Substitutions in an antibody Fv designed against a bacterial plasmid stabilization system protein

The target was a bacterial plasmid stabilization system protein: MKVIFLKSFLSDIKKVKDKGLKSRIKKLILEIEAAKSLEEITGVKKMRGYSIAYRIRMGDYRLGLYKETDCVELARFLKRNDIYKVFPK

The starting antibody Fv was: VH: EVQLVQSGAEVKKPGASVKVSCKASGYDFEYSAFHWVRQAPGQGLEWIGGIFPFIDKTFYRRKFQGRVTMTADTSTSTVYMELSSLRSEDTAVYYCARWDPDYGIVLAYWGQGTLVTVSS VL: DVQVTQSPSSLSASVGDRVTITCRSSQSLQGYRSRNALSWYLHKPGKAPQLLIYEASNRASGVPDRFSGSGSGTDFTLTISSLQPEDFATYYCQQHLYHPLTFGQGTKVEIK

Here is the predicted structure of the unmutated complex.
């Protein structure tokens, strides 16, 4: 799937200093790009009450994204306790 | 203050290779995407390909696949484009360009260009 | 490949004239959130291309008000409301929705 990086997502991952977490984020992005559908991704769930918003679980973190017809837009990468305050919007 | 500074002009013979560098400043290098675009004499702009350093992902226009290699060196904030098996029609000014992350693949910032001349 | 075709290929105009350049895409460029993945560039010999318009209608930073973009889907227009001497250049549209990225063939604007 084509991956689009929103500015908010890039800003979120820039704040990540842990090299192990960075490596896991990189692997997840490559997995999303290689996948034919979001349903192939472990830990994916559609957001209740939203037509195109999804999240993917990564430990204490969540990757928020929007699914369009032919692409996914990576929107946020924040801890579980923080992401649902700002995503989806 | 975003700047893209490219290496100097090159003169090459057919069959040789050329490697053009593009040093970036002003923003976090690793989380940007960089593209290469060329203009041959009397022609329009032609996209060659791009690289996203964070995921080490390259994407090449089909006509260049097999002849082009794009790399990134995060420690020096430099991207490279190498074009092999040069032909006279590869004579062009080669630009690096940096994408604005707010919306997809907008080529917002451009290097000064590098003239590559291929002649026998 | 998605083709973008500009019209005209060249034009001559006087300082102060209104100039209109069109760009037609072989596929709709309306992407996520109904944003159009089309940009306009100005290019002068010996200089780097300069971004003028992004997302069909947004002026890039530092671009004079006389430049405006419009259109959606497959049909787009760049307008220079009052041509200035420094506007003598070649103009390109570019689509960014599909790979490969493609440019129009260019429109050369010459001052009479």
């Amino acid at each position: 799937m084509k991956v689009i990086f929103l500015k908010s997502f890039l800003s979120d991952i820039k704040k990540v200093k842990d090299k192990g977490l960075k490596s896991r984020i990189k692997k997840l992005i490559l997995e999303i790009e290689a996948a034919k559908s979001l349903e192939e991704i472990t830990g994916v769930k559609k957001m209740r009450g939203y037509s195109i918003a999804y999240r993917i679980r990564m430990g204490d973190y969540r990757l928020g994204l929007y699914k369009e017809t032919d692409c996914v837009e990576l929107a946020r990468f924040l801890k579980r306790n923080d992401i649902y305050k700002v995503f989806p919007k | 203050e975003v700047q893209l500074v490219q290496s100097g002009a090159e003169v090459k013979k057919p069959g040789a290779s050329v490697k053009v560098s593009c040093k970036a400043s002003g923003y976090d290098f690793e989380y940007s995407a960089f593209h290469w675009v060329r203009q041959a004499p009397g022609q329009g702009l032609e996209w060659i390909g791009g690289i996203f350093p964070f995921i080490d992902k390259t994407f090449y226009r089909r006509k260049f696949q097999g002849r082009v290699t794009m790399t990134a060196d995060t420690s020096t904030s430099t991207v490279y484009m190498e074009l092999s098996s040069l032909r006279s029609e590869d004579t062009a000014v080669y630009y690096c360009a940096r994408w604005d992350p707010d919306y997809g693949i907008v080529l917002a910032y451009w290097g000064q260009g590098t003239l590559v001349t291929v002649s026998s | 490949d998605v083709q973008v075709t500009q019209s005209p290929s060249s034009l001559s105009a006087s300082v102060g004239d209104r100039v209109t350049i069109t760009c037609r895409s072989s596929q709709s460029l309306q992407g996520y959130r109904s944003r159009n993945a089309l940009s306009w560039y100005l290019h002068k010999p010996g200089k780097a291309p300069q971004l003028l318009i992004y997302e069909a209608s947004n002026r890039a930073s530092g671009v004079p008000d006389r430049f405006s973009g419009s259109g959606s889907g497959t049909d787009f227009t760049l307008t220079i409301s009052s041509l200035q001497p420094e506007d003598f250049a070649t103009y390109y549209c570019q689509q960014h929705l599909y790979h490969p990225l493609t440019f129009g063939q260019g429109t050369k604007v010459e001052i009479k």

Binder residues carry the prefix H: (heavy chain) or L: (light chain), target residues carry none, and numbering is sequential along each chain. All structures and binding effects described here were computed, not measured.

In the starting model, the heavy chain covered a largely helical surface. H:Y31, H:F54 and H:I55 lay against a patch comprising I13, I25, I29, L30 and neighboring lysines, while H:F52, H:W99 and H:P101 covered F5 and L10. Salt bridges joined H:D28 to K14, H:K57 to E33 and H:D102 to K7. On the light chain, L:Y32 touched I4 and E73, and the L:L97 backbone hydrogen-bonded to K2. Each variant was compared with its parent sequence, the best design up to that point.

L:H99N left the Fv a roughly equal binder by prediction. Neither histidine nor asparagine made a steady target contact from this CDR-L3 position, which probably explains the tolerance. The parent sequence was kept.

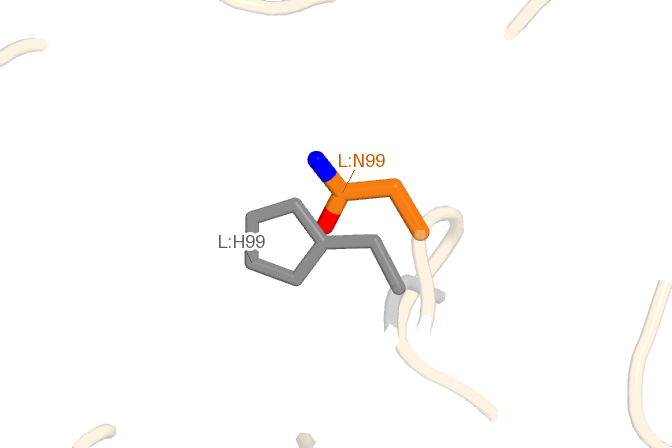
L:H99N is shown with the old side chain gray and the new one orange; target residues, blue in the close-ups, are too distant to appear here. In every panel, a dashed line is a polar contact in that particular model; the discussion ignores those that don't recur across predictions.

The predicted effect of H:D28R on binding was strongly unfavorable. The CDR-H1 aspartate had formed a salt bridge with K14, and arginine would bring like charges together. Repulsion remains an inference, because the variant could not be placed reliably on the target. It was discarded.

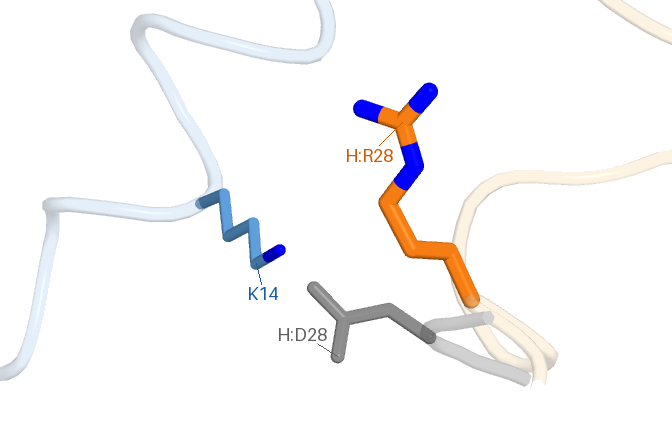
H:D28R is shown with target K14.

H:F54I+H:P101L greatly destabilized the modelled complex and was dropped. In the parent sequence, H:F54 in CDR-H2 rested on I13, I25 and I29, and H:P101 in CDR-H3 on L10. Both replacements were hydrophobic, suggesting that shape mattered, but no dependable bound structure emerged and this variant did not separate their effects.

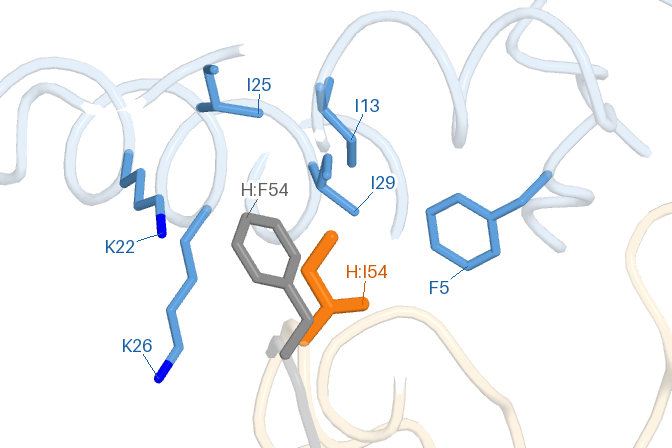
H:F54I is shown with target F5, I13, K22, I25, K26 and I29.

The computed affinity of the L:Y98F variant came out about even with the parent sequence, which was retained. The substitution removed a hydroxyl from CDR-L3, where neither ring engaged the target consistently in this background.

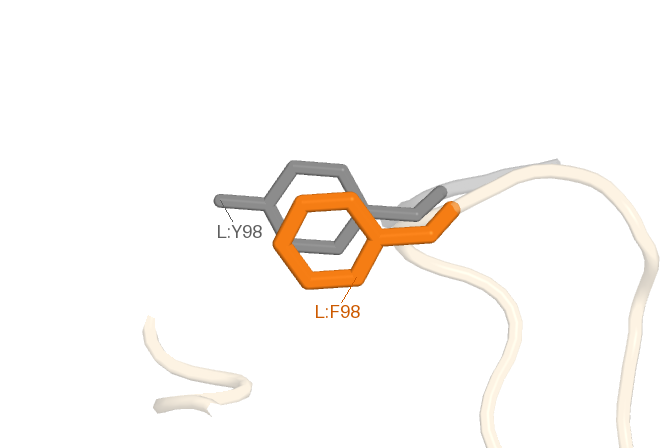
L:Y98F is shown with no target residue near enough to draw.

With L:Y32S introduced, predicted affinity held roughly steady. The CDR-L1 tyrosine had touched I4 and E73; serine touched E68 and E73 and hydrogen-bonded to the latter. New hydrogen bonds also linked the L:H96 backbone to K2 and L:Y98 to D70. These polar gains may have offset the loss of the ring. The substitution was not carried forward.

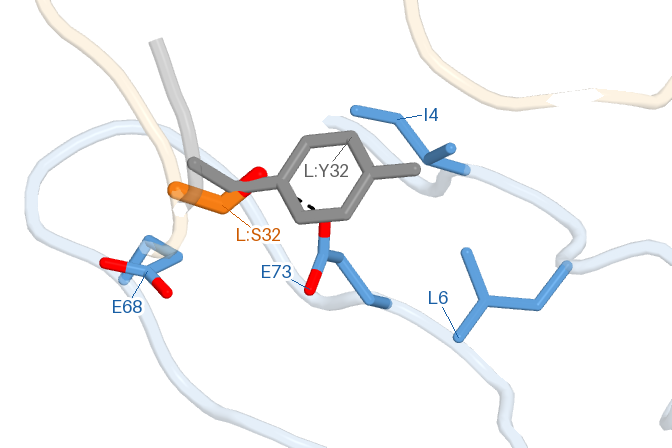
L:Y32S is shown with target I4, L6, E68 and E73.

For the H:G104L variant, binding was expected to be on par with the parent sequence. The CDR-H3 glycine had no lasting contact, and leucine only grazed I4, apparently burying too little surface to help. Glycine was kept.

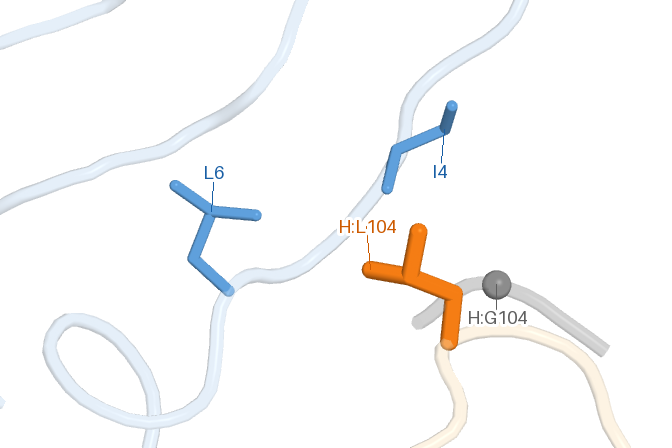
H:G104L is shown with target I4 and L6.

H:F54Y left the Fv a weaker predicted binder and was rejected. Tyrosine still met I13 and I29 but contacted K26 in place of I25. H:Y31 lost a hydrogen bond to K22, L:Y32 traded I4 for Y66, and H:E30 gained a salt bridge with K26. The hydroxyl may have suited this nonpolar patch poorly and shifted the ring.

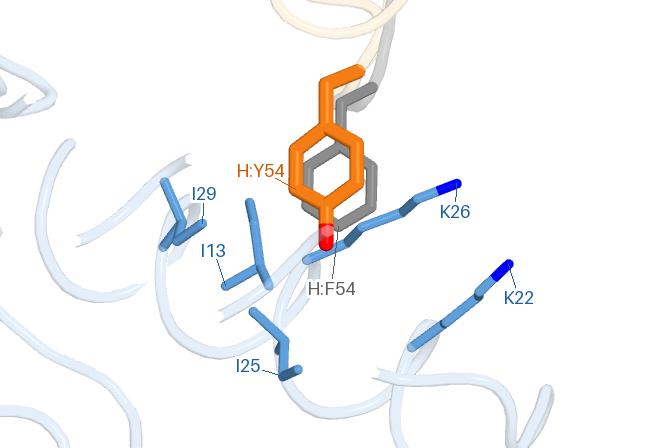
H:F54Y is shown with target I13, K22, I25, K26 and I29.

The computed effect of L:L97V on binding was essentially null, and leucine stayed. Both residues hydrogen-bonded to K2 through the CDR-L3 backbone, an interaction that the shorter branched side chain evidently supported as well.

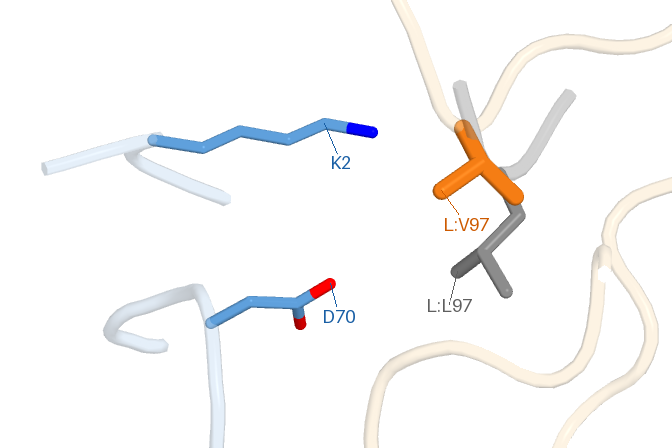
L:L97V is shown with target K2 and D70.

L:Y98E left the predicted stability of the complex about unchanged and was not adopted. Tyrosine had no steady partner, and glutamate only brushed K2. Despite their opposite charges, no salt bridge appeared.

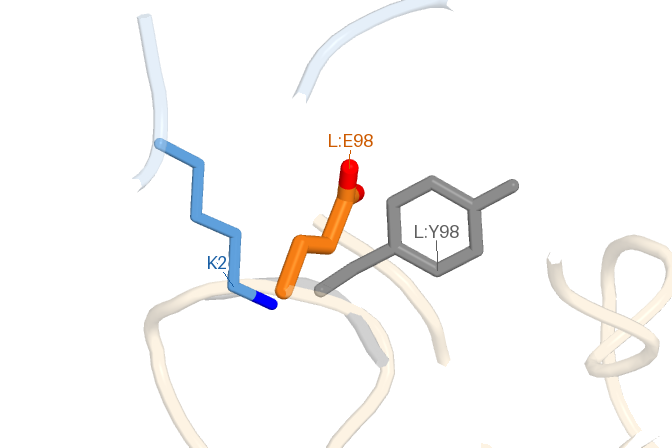
L:Y98E is shown with target K2.

The predicted affinity of the L:G31L variant came out ahead, making it the new parent sequence. Where glycine had made no stable contact, leucine lay against E68. Elsewhere in CDR-L1, L:Y32 moved from I4 to I52 and gained a backbone hydrogen bond to E68, while L:R35 formed a salt bridge with E73. The gain plausibly reflected better seating of the whole loop.

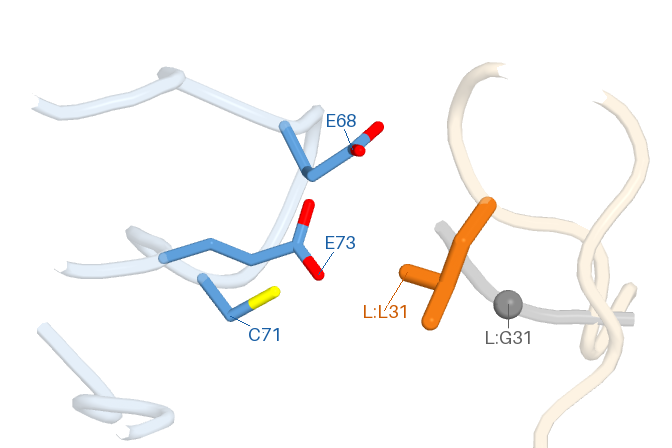
L:G31L is shown with target E68, C71 and E73.

With L:H96L introduced, computed affinity rose, and the substitution joined L:G31L in the parent sequence. This CDR-L3 position made a backbone hydrogen bond to K2 both before and after, so the contacts did not explain the advantage of the nonpolar side chain.

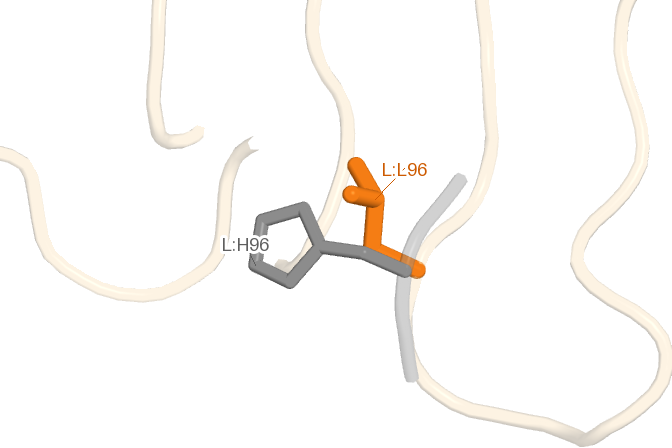
L:H96L is shown with no target residue near enough to draw.

For the H:Y103E+L:Y32S variant, binding was expected to be weaker than that of the parent sequence. H:103 in CDR-H3 had no steady contact in either form. Serine at L:32 kept the backbone bond to E68 and added another hydrogen bond to it, but gave up I52. H:W99 lost F5 and L10, and H:P101 lost K7, while H:Y31 gained L10 and H:F54 gained F5 and K22. The decline could not be assigned to either substitution, since L:Y32S had been neutral alone but in a different parent sequence. Both were dropped.

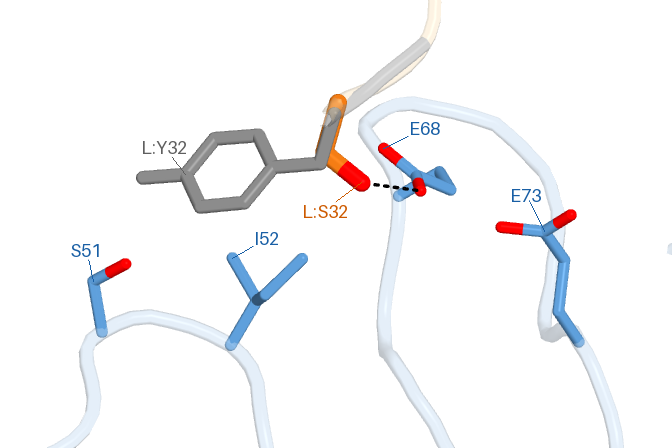
L:Y32S is shown with target S51, I52, E68 and E73.

L:L97G left the Fv a much weaker binder by prediction and was discarded. The backbone hydrogen bond to K2 gave way to a marginal contact, and L:Y98 lost a hydrogen bond to D70 present in this parent sequence. Because valine had been tolerated, a branched side chain may hold CDR-L3 in a shape that flexible glycine does not maintain.

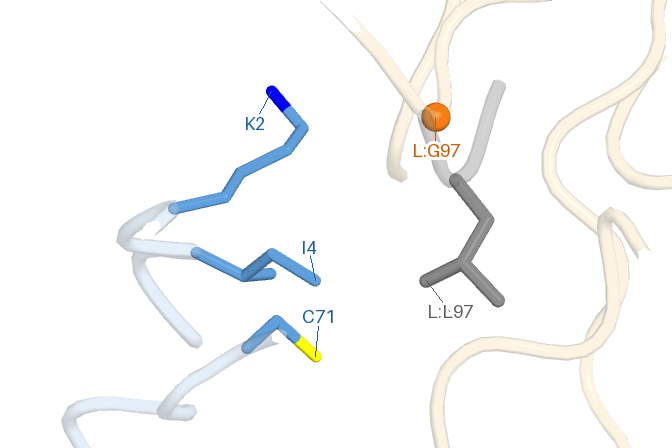
L:L97G is shown with target K2, I4 and C71.

The modelled effect of H:P101L alone on binding was unfavorable. Proline had contacted K7 and L10, whereas leucine reached only L10, and H:W99 disengaged from F5 and L10. Proline, whose rigid ring may set the shape of CDR-H3, was kept. The result also suggested that H:F54I need not have caused the whole loss in the earlier pair.

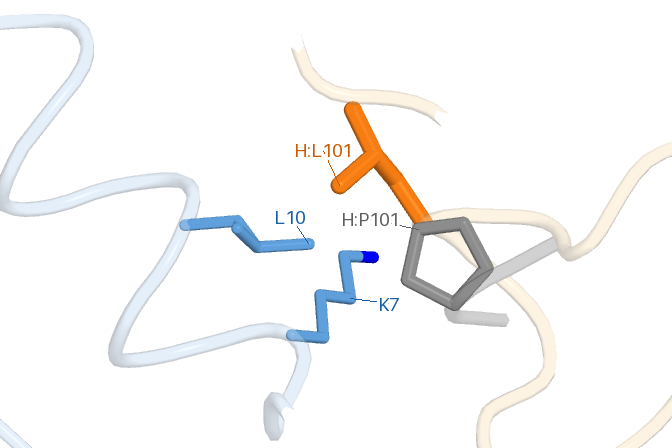
H:P101L is shown with target K7 and L10.

H:W99E+L:R33D stabilized the predicted complex, and both substitutions were carried forward. The CDR-H3 tryptophan had covered F5 and L10, and the CDR-L1 arginine had hydrogen-bonded to the K89 backbone. Neither acidic replacement made a steady contact, although L:Y32 gained one with S51. These contacts explained the result poorly. Added negative charge may suit this lysine-rich target, but neither substitution was tested alone.

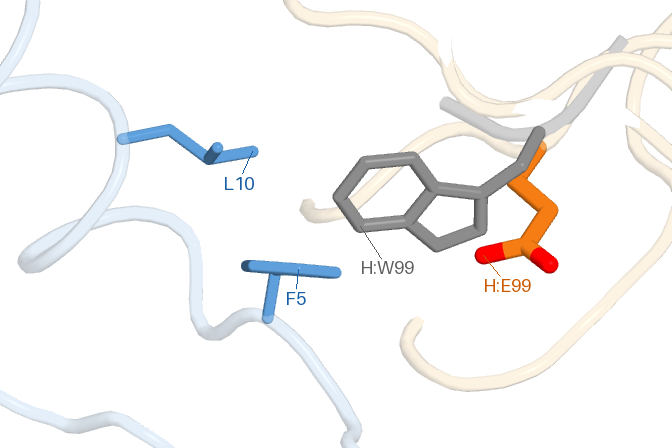
H:W99E is shown with target F5 and L10.

The best design, H:W99E+L:G31L+L:R33D+L:H96L, had a confidently modelled interface and was predicted to bind far better than the starting Fv: VH: EVQLVQSGAEVKKPGASVKVSCKASGYDFEYSAFHWVRQAPGQGLEWIGGIFPFIDKTFYRRKFQGRVTMTADTSTSTVYMELSSLRSEDTAVYYCAREDPDYGIVLAYWGQGTLVTVSS VL: DVQVTQSPSSLSASVGDRVTITCRSSQSLQLYDSRNALSWYLHKPGKAPQLLIYEASNRASGVPDRFSGSGSGTDFTLTISSLQPEDFATYYCQQLLYHPLTFGQGTKVEIK

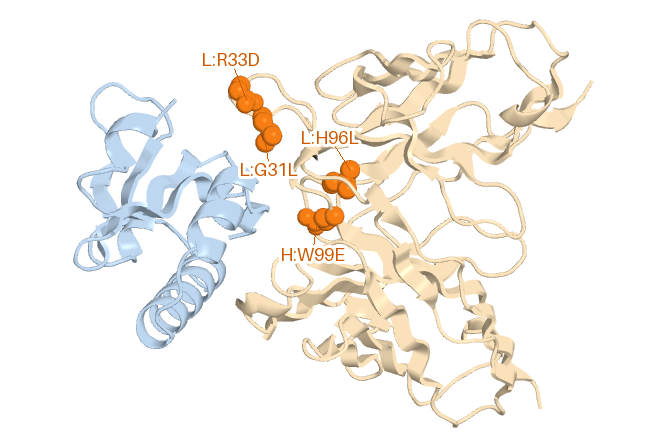
The final complex is shown with the target pale blue, the binder pale orange and the side chains that differ from the start as orange spheres.

Overall, the predictions favored a hydrophobic center flanked by complementary charges. On the heavy chain, this meant phenylalanine at H:54 against I13, I25 and I29, proline at H:101 against K7 and L10, and an acidic H:28 facing K14. The packing of H:Y31, H:F52 and H:I55 and the salt bridges of H:K57 and H:D102 were also present in the final model, but those positions were never varied.

On the light chain, the predictions favored leucine at L:31 and L:96, and a branched nonpolar residue at L:97 to support the backbone bond to K2. L:Y32, L:R35 and L:Y98 supplied polar contacts to the acidic E68, E73 and D70, respectively. Acidic residues at H:99 and L:33 were favored as a pair. The changes to avoid were arginine opposite K14, a ring hydroxyl at H:54, leucine at H:101 with or without H:F54I, glycine at L:97, and the combination H:Y103E+L:Y32S.